# Side-chain swaps in a minibinder against an Actinomycetes sulfurtransferase

Target, an Actinomycetes sulfurtransferase (possibly one domain of it): MTDITNTTTDTTEPKLVTAAEGADWVRDGAVLIDVRSQPTRERVGGIAGAIVVDRERLPELFGADSPERLAQVHSEEDPIVVVCGSVVGSQPVADWLVEHGHTAVAHVDGGFDAWKAAGQTVTPGTES

Starting minibinder: SMIIRILRTIAETLSRILSRILRRILALGFKLGALDSDDPEVRRLIRIFTILYRIRYRIRQLYQ

Predicted structure:
Amino acid sequence: MTDITNTTTDTTEPKLVTAAEGADWVRDGAVLIDVRSQPTRERVGGIAGAIVVDRERLPELFGADSPERLAQVHSEEDPIVVVCGSVVGSQPVADWLVEHGHTAVAHVDGGFDAWKAAGQTVTPGTES
Amino acid sequence: SMIIRILRTIAETLSRILSRILRRILALGFKLGALDSDDPEVRRLIRIFTILYRIRYRIRQLYQ
């Protein structure tokens, strides 16, 4: 034998996915989070179906004992898709989630622009 | 061969260091309000980081 580390392979790193792959995750039940700043979302537009997550409050929003914990994330096995403006912003959040026990984490290559270009529903910003 | 492994390790190390520096510069600049994501030069830096990240990600997938 054998493969006693099979359950630990989930913790190595988040998956880098296309917008289409990320949308497949969401269709299959993944929690979609938008970690862009409020000024960016107001200017460029929002992501339909996404929970807005403040990247500065990850322990509060994901901590099991936190009164502010996201109700939509029931366990560490719930898949999560992270979207930011680019991988510059999404990588630290996705890495944090994996480091703190989440077993199914993806983030979207190309961020919001790729998400919108793939035909996913977005809300307009002041510049759209 | 041993030479190929050494070159690969050096390239991965340099890419990781460069990516980390670039991300820290971008993150600090955005936090201080010194960078505008609509600035073409800032967009270029984001693209460079993205390319480096994709390359490192693909390399790590080959060795999993």
């Amino acid at each position: 034998m054998t493969d006693i580390t099979n359950t630990t392979t989930d913790t190595t790193e988040p998956k880098l996915v296309t917008a289409a792959e990320g949308a497949d995750w969401v269709r299959d039940g993944a929690v979609l989070i938008d970690v862009r700043s409020q000024p960016t979302r107001e200017r460029v537009g929002g992501i339909a179906g996404a929970i807005v997550v403040d990247r500065e409050r990850l322990p509060e929003l994901f901590g099991a004992d936190s009164p502010e914990r996201l109700a939509q994330v029931h366990s560490e096995e719930d898949p999560i898709v992270v979207v930011c403006g680019s991988v510059v912003g999404s990588q630290p959040v996705a890495d944090w989630l994996v480091e703190h026990g989440h077993t199914a984490v993806a983030h979207v290559d190309g961020g919001f622009d790729a998400w919108k270009a793939a035909g996913q529903t977005v809300t307009p910003g002041t510049e759209s | 061969s041993m030479i190929i492994r050494i070159l690969r390790t050096i390239a991965e190390t340099l890419s990781r260091i460069l990516s980390r520096i670039l991300r820290r510069i971008l993150a600090l600049g955005f936090k201080l309000g010194a960078l505008d994501s609509d600035d073409p030069e800032v967009r270029r830096l984001i693209r460079i980081f993205t390319i480096l990240y994709r390359i490192r990600y693909r390399i790590r997938q080959l060795y999993q």

All structures and effects on binding were computed, not measured, and each outcome reflects how a predicted interface was scored.

## Design 1

With Leu35Ser and Thr50Asp, predicted affinity increased, and this became the working design. In the binder's second helix, Thr50 had rested against target Val87; Asp50 hydrogen-bonded to that residue's backbone instead. Loop position 35 had no steady contact in either form. The binder shifted, gaining contacts with target Thr40 and Leu16 while its Leu26 left target Val88. Neither swap could be credited alone.

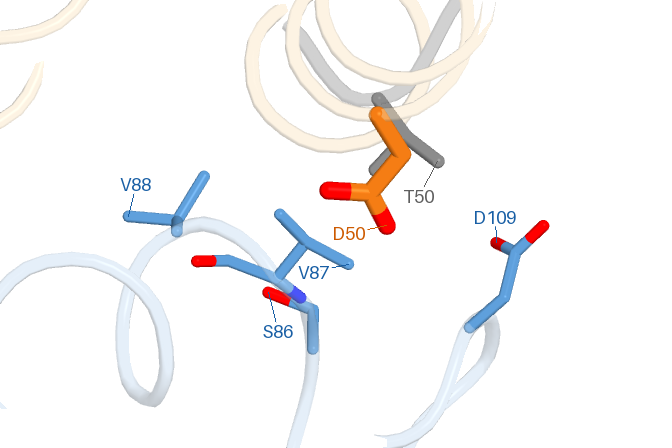
Thr50Asp beside target Val87 and Val88, with the old side chain gray, the new one orange and target residues blue. In every panel, a dashed line is a polar contact in that particular model; some don't hold up in repeat predictions, and the text doesn't count them.

## Design 2

Arg20Met and the reversal Asp50Thr scored level with the working design and were not kept. Binder position 20 stayed out of contact. Thr50 traded the backbone hydrogen bond for packing against target Val87, and binder Arg54 lost packing on target Leu16 and Asp109. That hydrogen bond therefore seemed dispensable.

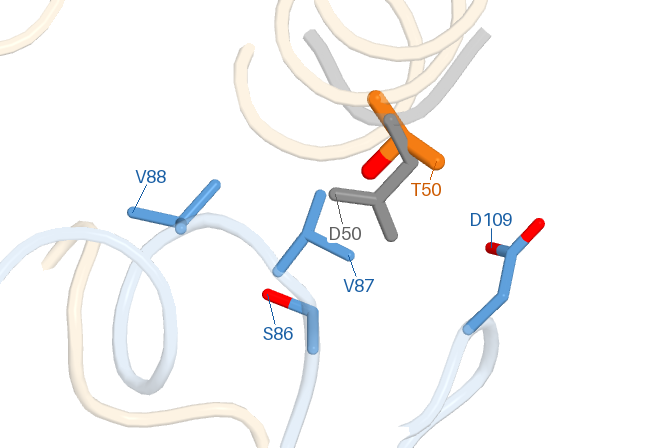
Asp50Thr near target Val87, Val88 and Asp109.

## Design 3

Asp36Tyr and Ser37Trp came out ahead in the prediction and were carried forward. Tyr36 gave up the aspartate's hydrogen bond to target Thr40, whereas Trp37 lay against target Arg43, which the serine had not steadily engaged. An indole offers arginine a broad face and may have helped, but the binder also moved, breaking the bond from its Asp50 to target Val87.

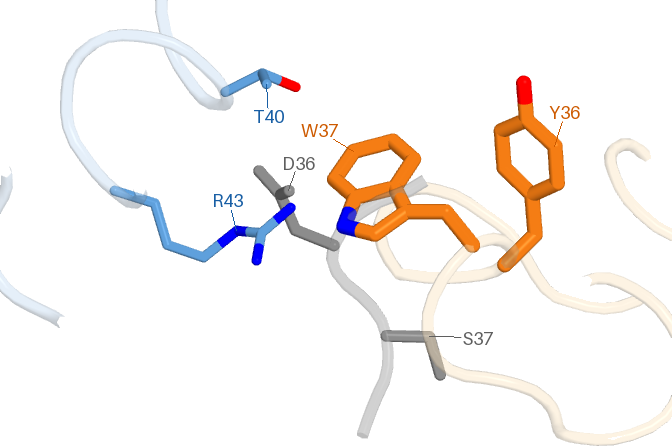
Asp36Tyr and Ser37Trp near target Thr40 and Arg43, with the old binder overlaid on the new pose.

## Design 4

Ile46Val with Phe49Trp left predicted affinity about unchanged, so the working design stood. The shorter Val46 only grazed target Val88, while Trp49 preserved the phenylalanine's contacts with target Val87 and Val88 and reached Gln91. The binder resettled, gaining some contacts and losing others. A larger aromatic ring appeared tolerable at 49, at least beside a smaller neighbour.

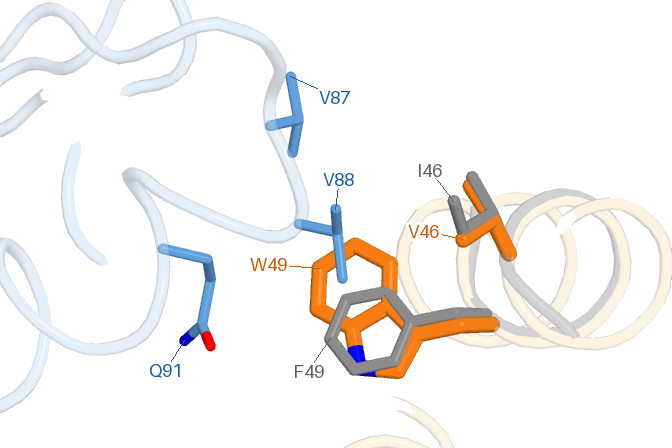
Ile46Val and Phe49Trp near target Val87, Val88 and Gln91, with the old binder overlaid on the new pose.

## Design 5

Phe49Asn and Tyr53Phe made a far poorer predicted binder and were dropped. No reliable binding arrangement emerged. Binder Phe49 had covered target Val87 and Val88, and Tyr53 had nestled among target Leu16, Val87, Gln91 and His107, hydrogen-bonding to the histidine. Either a small polar amide facing the valines or the missing tyrosine hydroxyl could have been responsible.

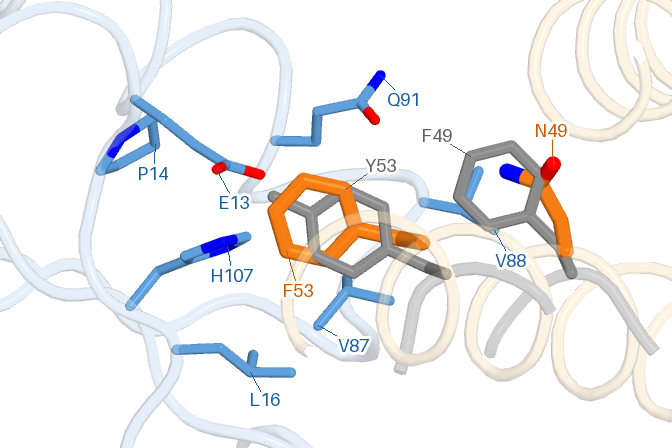
Phe49Asn and Tyr53Phe superimposed on the earlier pose, near target Leu16, Val87, Val88 and His107.

## Design 6

Ile46Met plus Phe49Ile scored far below the working design. The binder could no longer be placed with confidence. Both original residues had leaned on target Val88, and both replacements were still hydrophobic, suggesting that this patch needed a particular shape as well as nonpolar character.

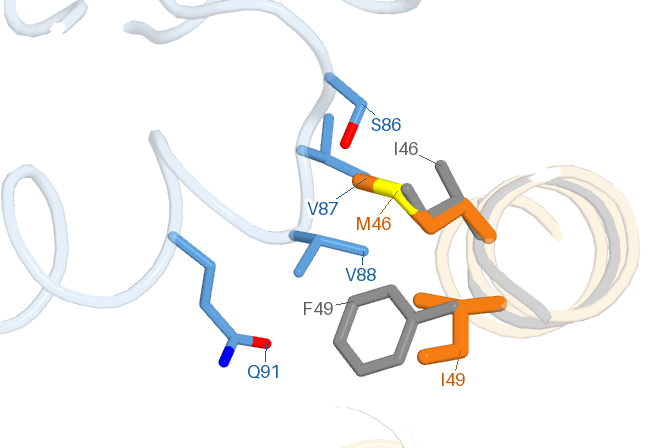
Ile46Met and Phe49Ile superimposed on the earlier pose, near target Val87 and Val88.

## Design 7

After Phe49Met and Arg56Ala, predicted affinity decreased sharply, and the binder's position became uncertain. Its Arg56 had only brushed target Gln91, so exchanging the rigid ring over the target's valines for a flexible chain seemed the likelier cause, although the swaps were not separated.

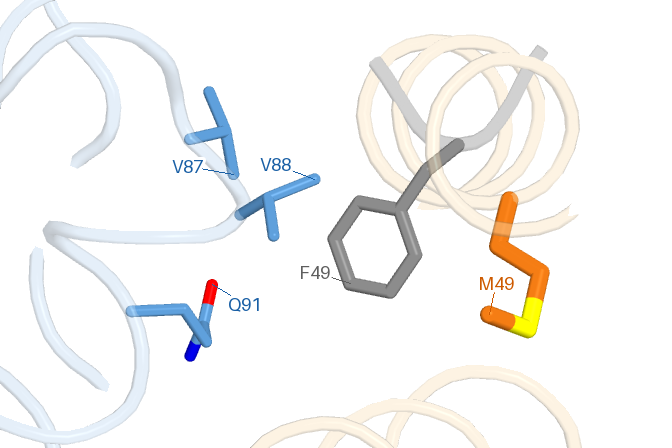
Phe49Met beside target Val87, Val88 and Gln91.

## Design 8

Tyr53Asn and Tyr57Ile came out far behind in the prediction, yielding no dependable complex. Binder Tyr57 had lain along target Glu13, Lys15 and Leu16 and hydrogen-bonded to the Leu16 backbone. Isoleucine has no hydroxyl for that bond, and asparagine probably could not span the surface Tyr53 had covered.

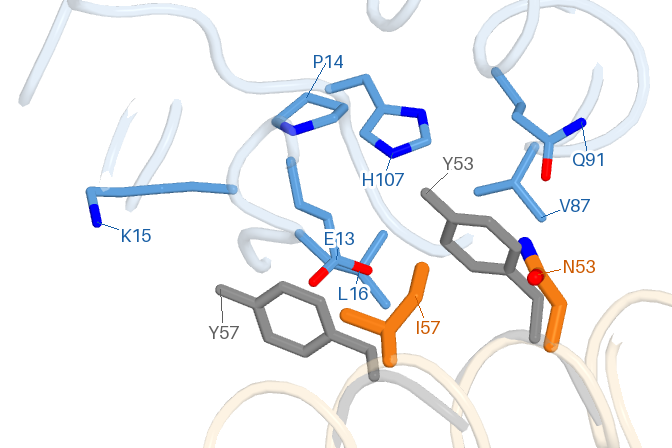
Tyr53Asn and Tyr57Ile superimposed on the earlier pose, near target Lys15, Leu16 and His107.

## Design 9

Tyr57Phe with Arg60Ala gave a much poorer predicted binder. Phe57 still touched target Lys15 and Leu16 but lost Glu13 and the backbone hydrogen bond. Ala60 surrendered the salt bridge to target Glu13. In the shifted complex, binder Arg56 paired with that glutamate, apparently without making up for the losses.

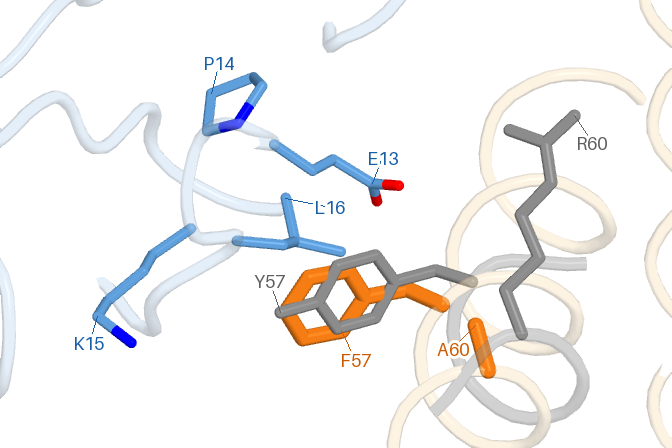
Tyr57Phe and Arg60Ala beside target Glu13, Lys15 and Leu16.

## Design 10

Leu22Phe and the reversal Trp37Ser scored above the working design, still design 3, and replaced it. In the binder's first helix, Leu22 had scarcely reached target Val88; Phe22 packed against both Val88 and Pro92, plausibly burying more nonpolar surface. Removing the tryptophan released target Arg43. As the binder shifted, its Leu32 met target Arg55 and Val88, and its Gly33 formed a backbone-to-backbone hydrogen bond with target Ser37. Either swap could have encouraged this seating of the loop.

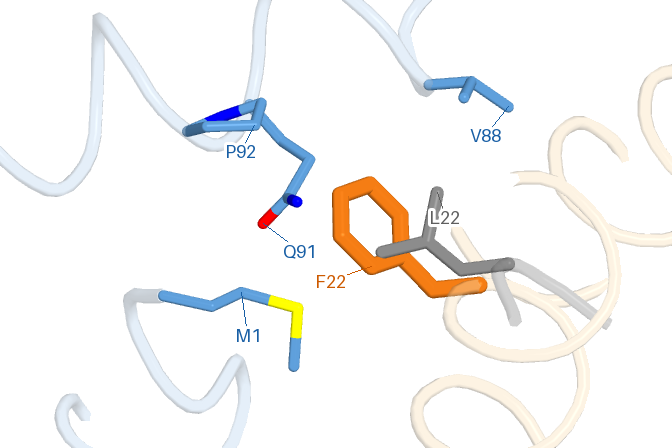
Leu22Phe beside target Val88, Gln91 and Pro92.

## Design 11

Phe30Trp and Gln61Arg decreased predicted affinity. The old residues had lightly touched target Val88 and Glu13, respectively, and neither replacement found a steady partner. The cost was probably indirect: the binder moved, and its Leu32 and Gly33 lost the contacts just gained.

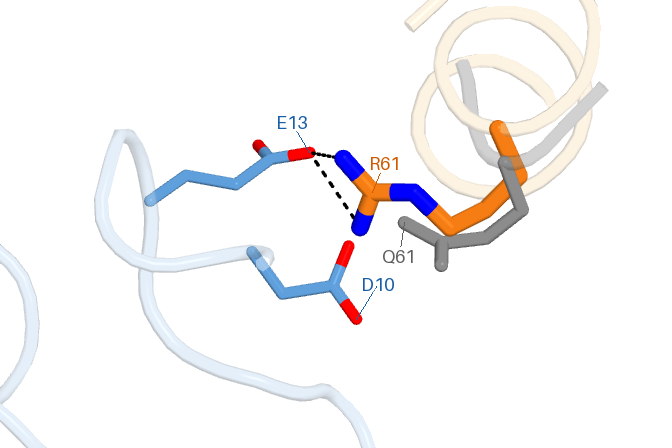
Gln61Arg near target Asp10 and Glu13.

## Design 12

Phe49Leu with Gln64Leu fell far behind in the prediction. Leu49 held target Val88 but not Val87, while terminal Leu64 exchanged glancing contacts for packing on target Asp10. The binder shifted, engaging its Arg23 but pulling its Phe22 and Ile25 off target Val88. This again suggested a need for a ring at 49.

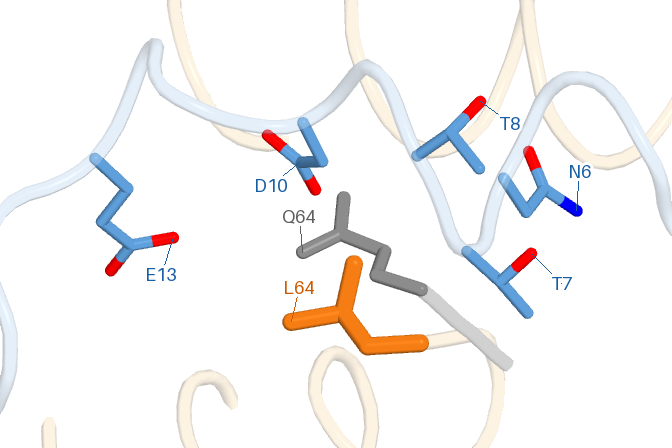
Gln64Leu near target Thr7, Thr8, Asp10 and Glu13.

## Design 13

Ser35Leu and Tyr36His made no clear difference to predicted affinity and were not adopted. Where the serine had only skimmed the surface, Leu35 packed among target Thr40, Val44, Gly85 and Phe112. His36, like the tyrosine, hardly touched target Arg43. Binder Gly33 lost a hydrogen bond to target Thr40, perhaps offsetting the added packing.

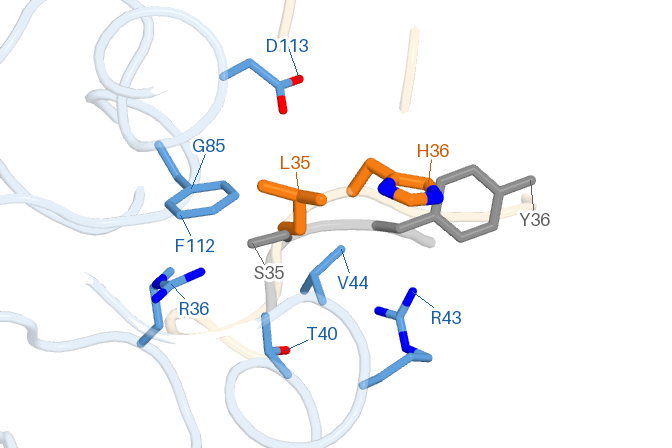
Ser35Leu and Tyr36His near target Thr40, Arg43, Val44 and Phe112.

## Design 14

Arg16Ile and Leu32Phe produced a poorer predicted binder. Binder position 16 had no steady contact before or after. Phe32 retained target Arg55 but lost Val88, hinting that branched leucine fitted between the two better than a flat ring.

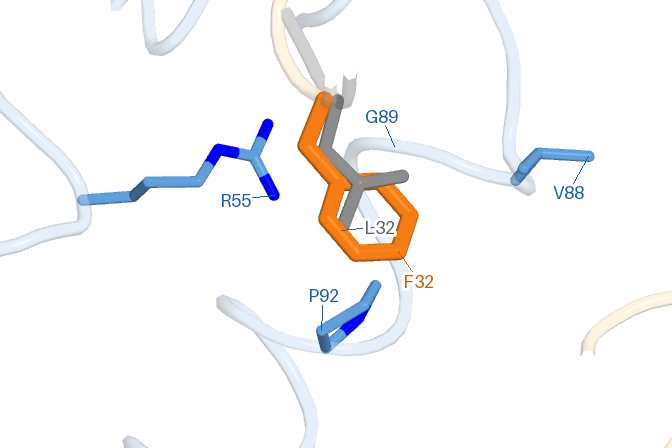
Leu32Phe beside target Arg55 and Val88.

## Design 15

Leu32Pro with Asp50Thr scored about even with the working design, which was retained. Pro32 made only faint contacts with target Arg55, Cys84 and Gly89, and Thr50 rested on target Val87 as the aspartate had. Leucine's packing thus appeared nonessential here, so bulk might better explain the phenylalanine result.

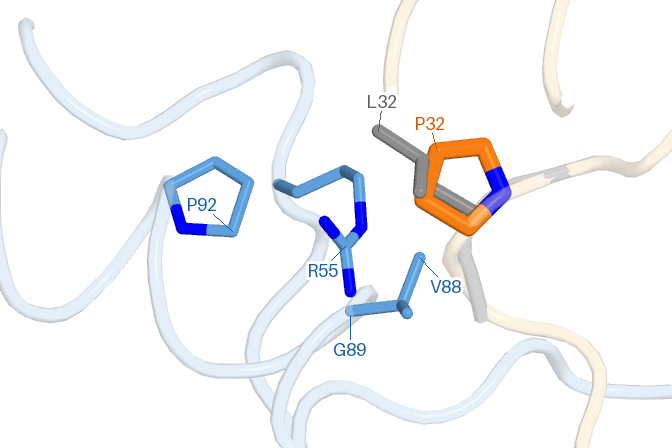
Leu32Pro near target Arg55, Val88 and Gly89.

## Design 16

With Ser19Ala and Arg23Ala, predicted affinity decreased steeply. Neither of these first-helix positions contacted the target steadily, before or after. Nevertheless the binder shifted, its Phe22 leaving target Val88 and its Leu32 leaving target Arg55 and Val88. Direct contacts did not explain why.

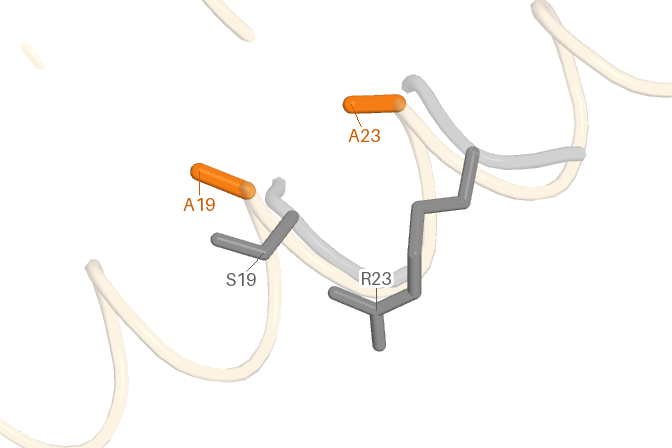
Ser19Ala and Arg23Ala, with the old binder overlaid on the new pose and no target residue close enough to draw.

## Design 17

Leu32Tyr and Arg60Lys came out behind in the prediction. Tyr32 made a backbone hydrogen bond with target Arg55 and reached Pro92 but, like phenylalanine, left Val88. Lys60 kept the salt bridge to target Glu13 while losing Thr8. The bulkier loop residue or the shorter basic one could have accounted for the decline.

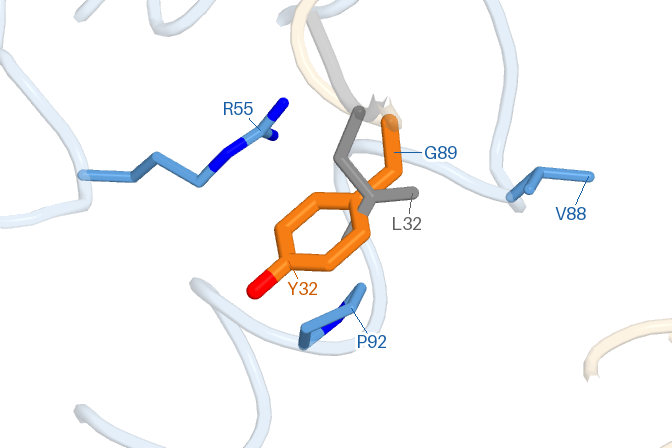
Leu32Tyr beside target Arg55, Val88 and Pro92.

## Design 18

Phe30Trp plus Arg54His scored below the working design. Trp30 settled onto target Val88 as binder Leu32 lost it. Arg54 had packed against target Leu16 and Asp109 and formed a salt bridge with the latter; the shorter, mostly neutral histidine offered Asp109 only a hydrogen bond. Either change may have mattered.

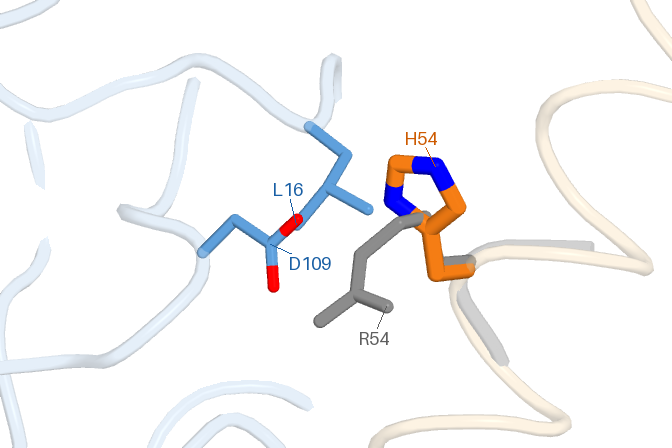
Arg54His beside target Leu16 and Asp109.

## What the predictions favored

Design 10 was the best overall, a far better predicted binder than the start, with a confidently modelled interface. It carried Leu22Phe, Leu35Ser, Asp36Tyr and Thr50Asp.

Final sequence: SMIIRILRTIAETLSRILSRIFRRILALGFKLGASYSDDPEVRRLIRIFDILYRIRYRIRQLYQ

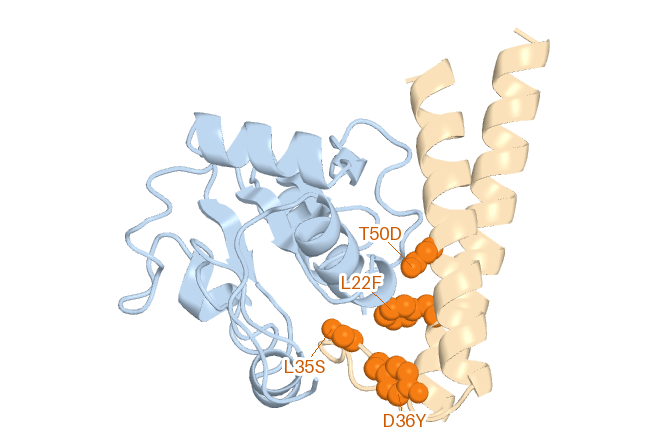
The final complex, with the target pale blue, the binder pale orange and side chains differing from the start as orange spheres.

The predictions favored hydrophobic cover over target Val87, Val88 and Pro92, supplied by binder Phe22, Ile25, Ile46 and an aromatic residue at 49. Every design without that ring scored far lower, although each carried a second swap.

Along the second helix, they favored side chains that combined packing with a polar bond: Tyr53 to target His107, Tyr57 to the target Leu16 backbone, and Arg54 and Arg60 to target Asp109 and Glu13, respectively. Binder position 50 accepted aspartate or threonine, and loop position 32 leucine or proline.

The changes to avoid, on this paired and computed evidence, were nonaromatic residues at binder position 49, loss of those tyrosines or arginines, aromatic rings at 32, tryptophan at 30, and joint replacement of Ser19 and Arg23 with alanine, even though neither steadily touched the target.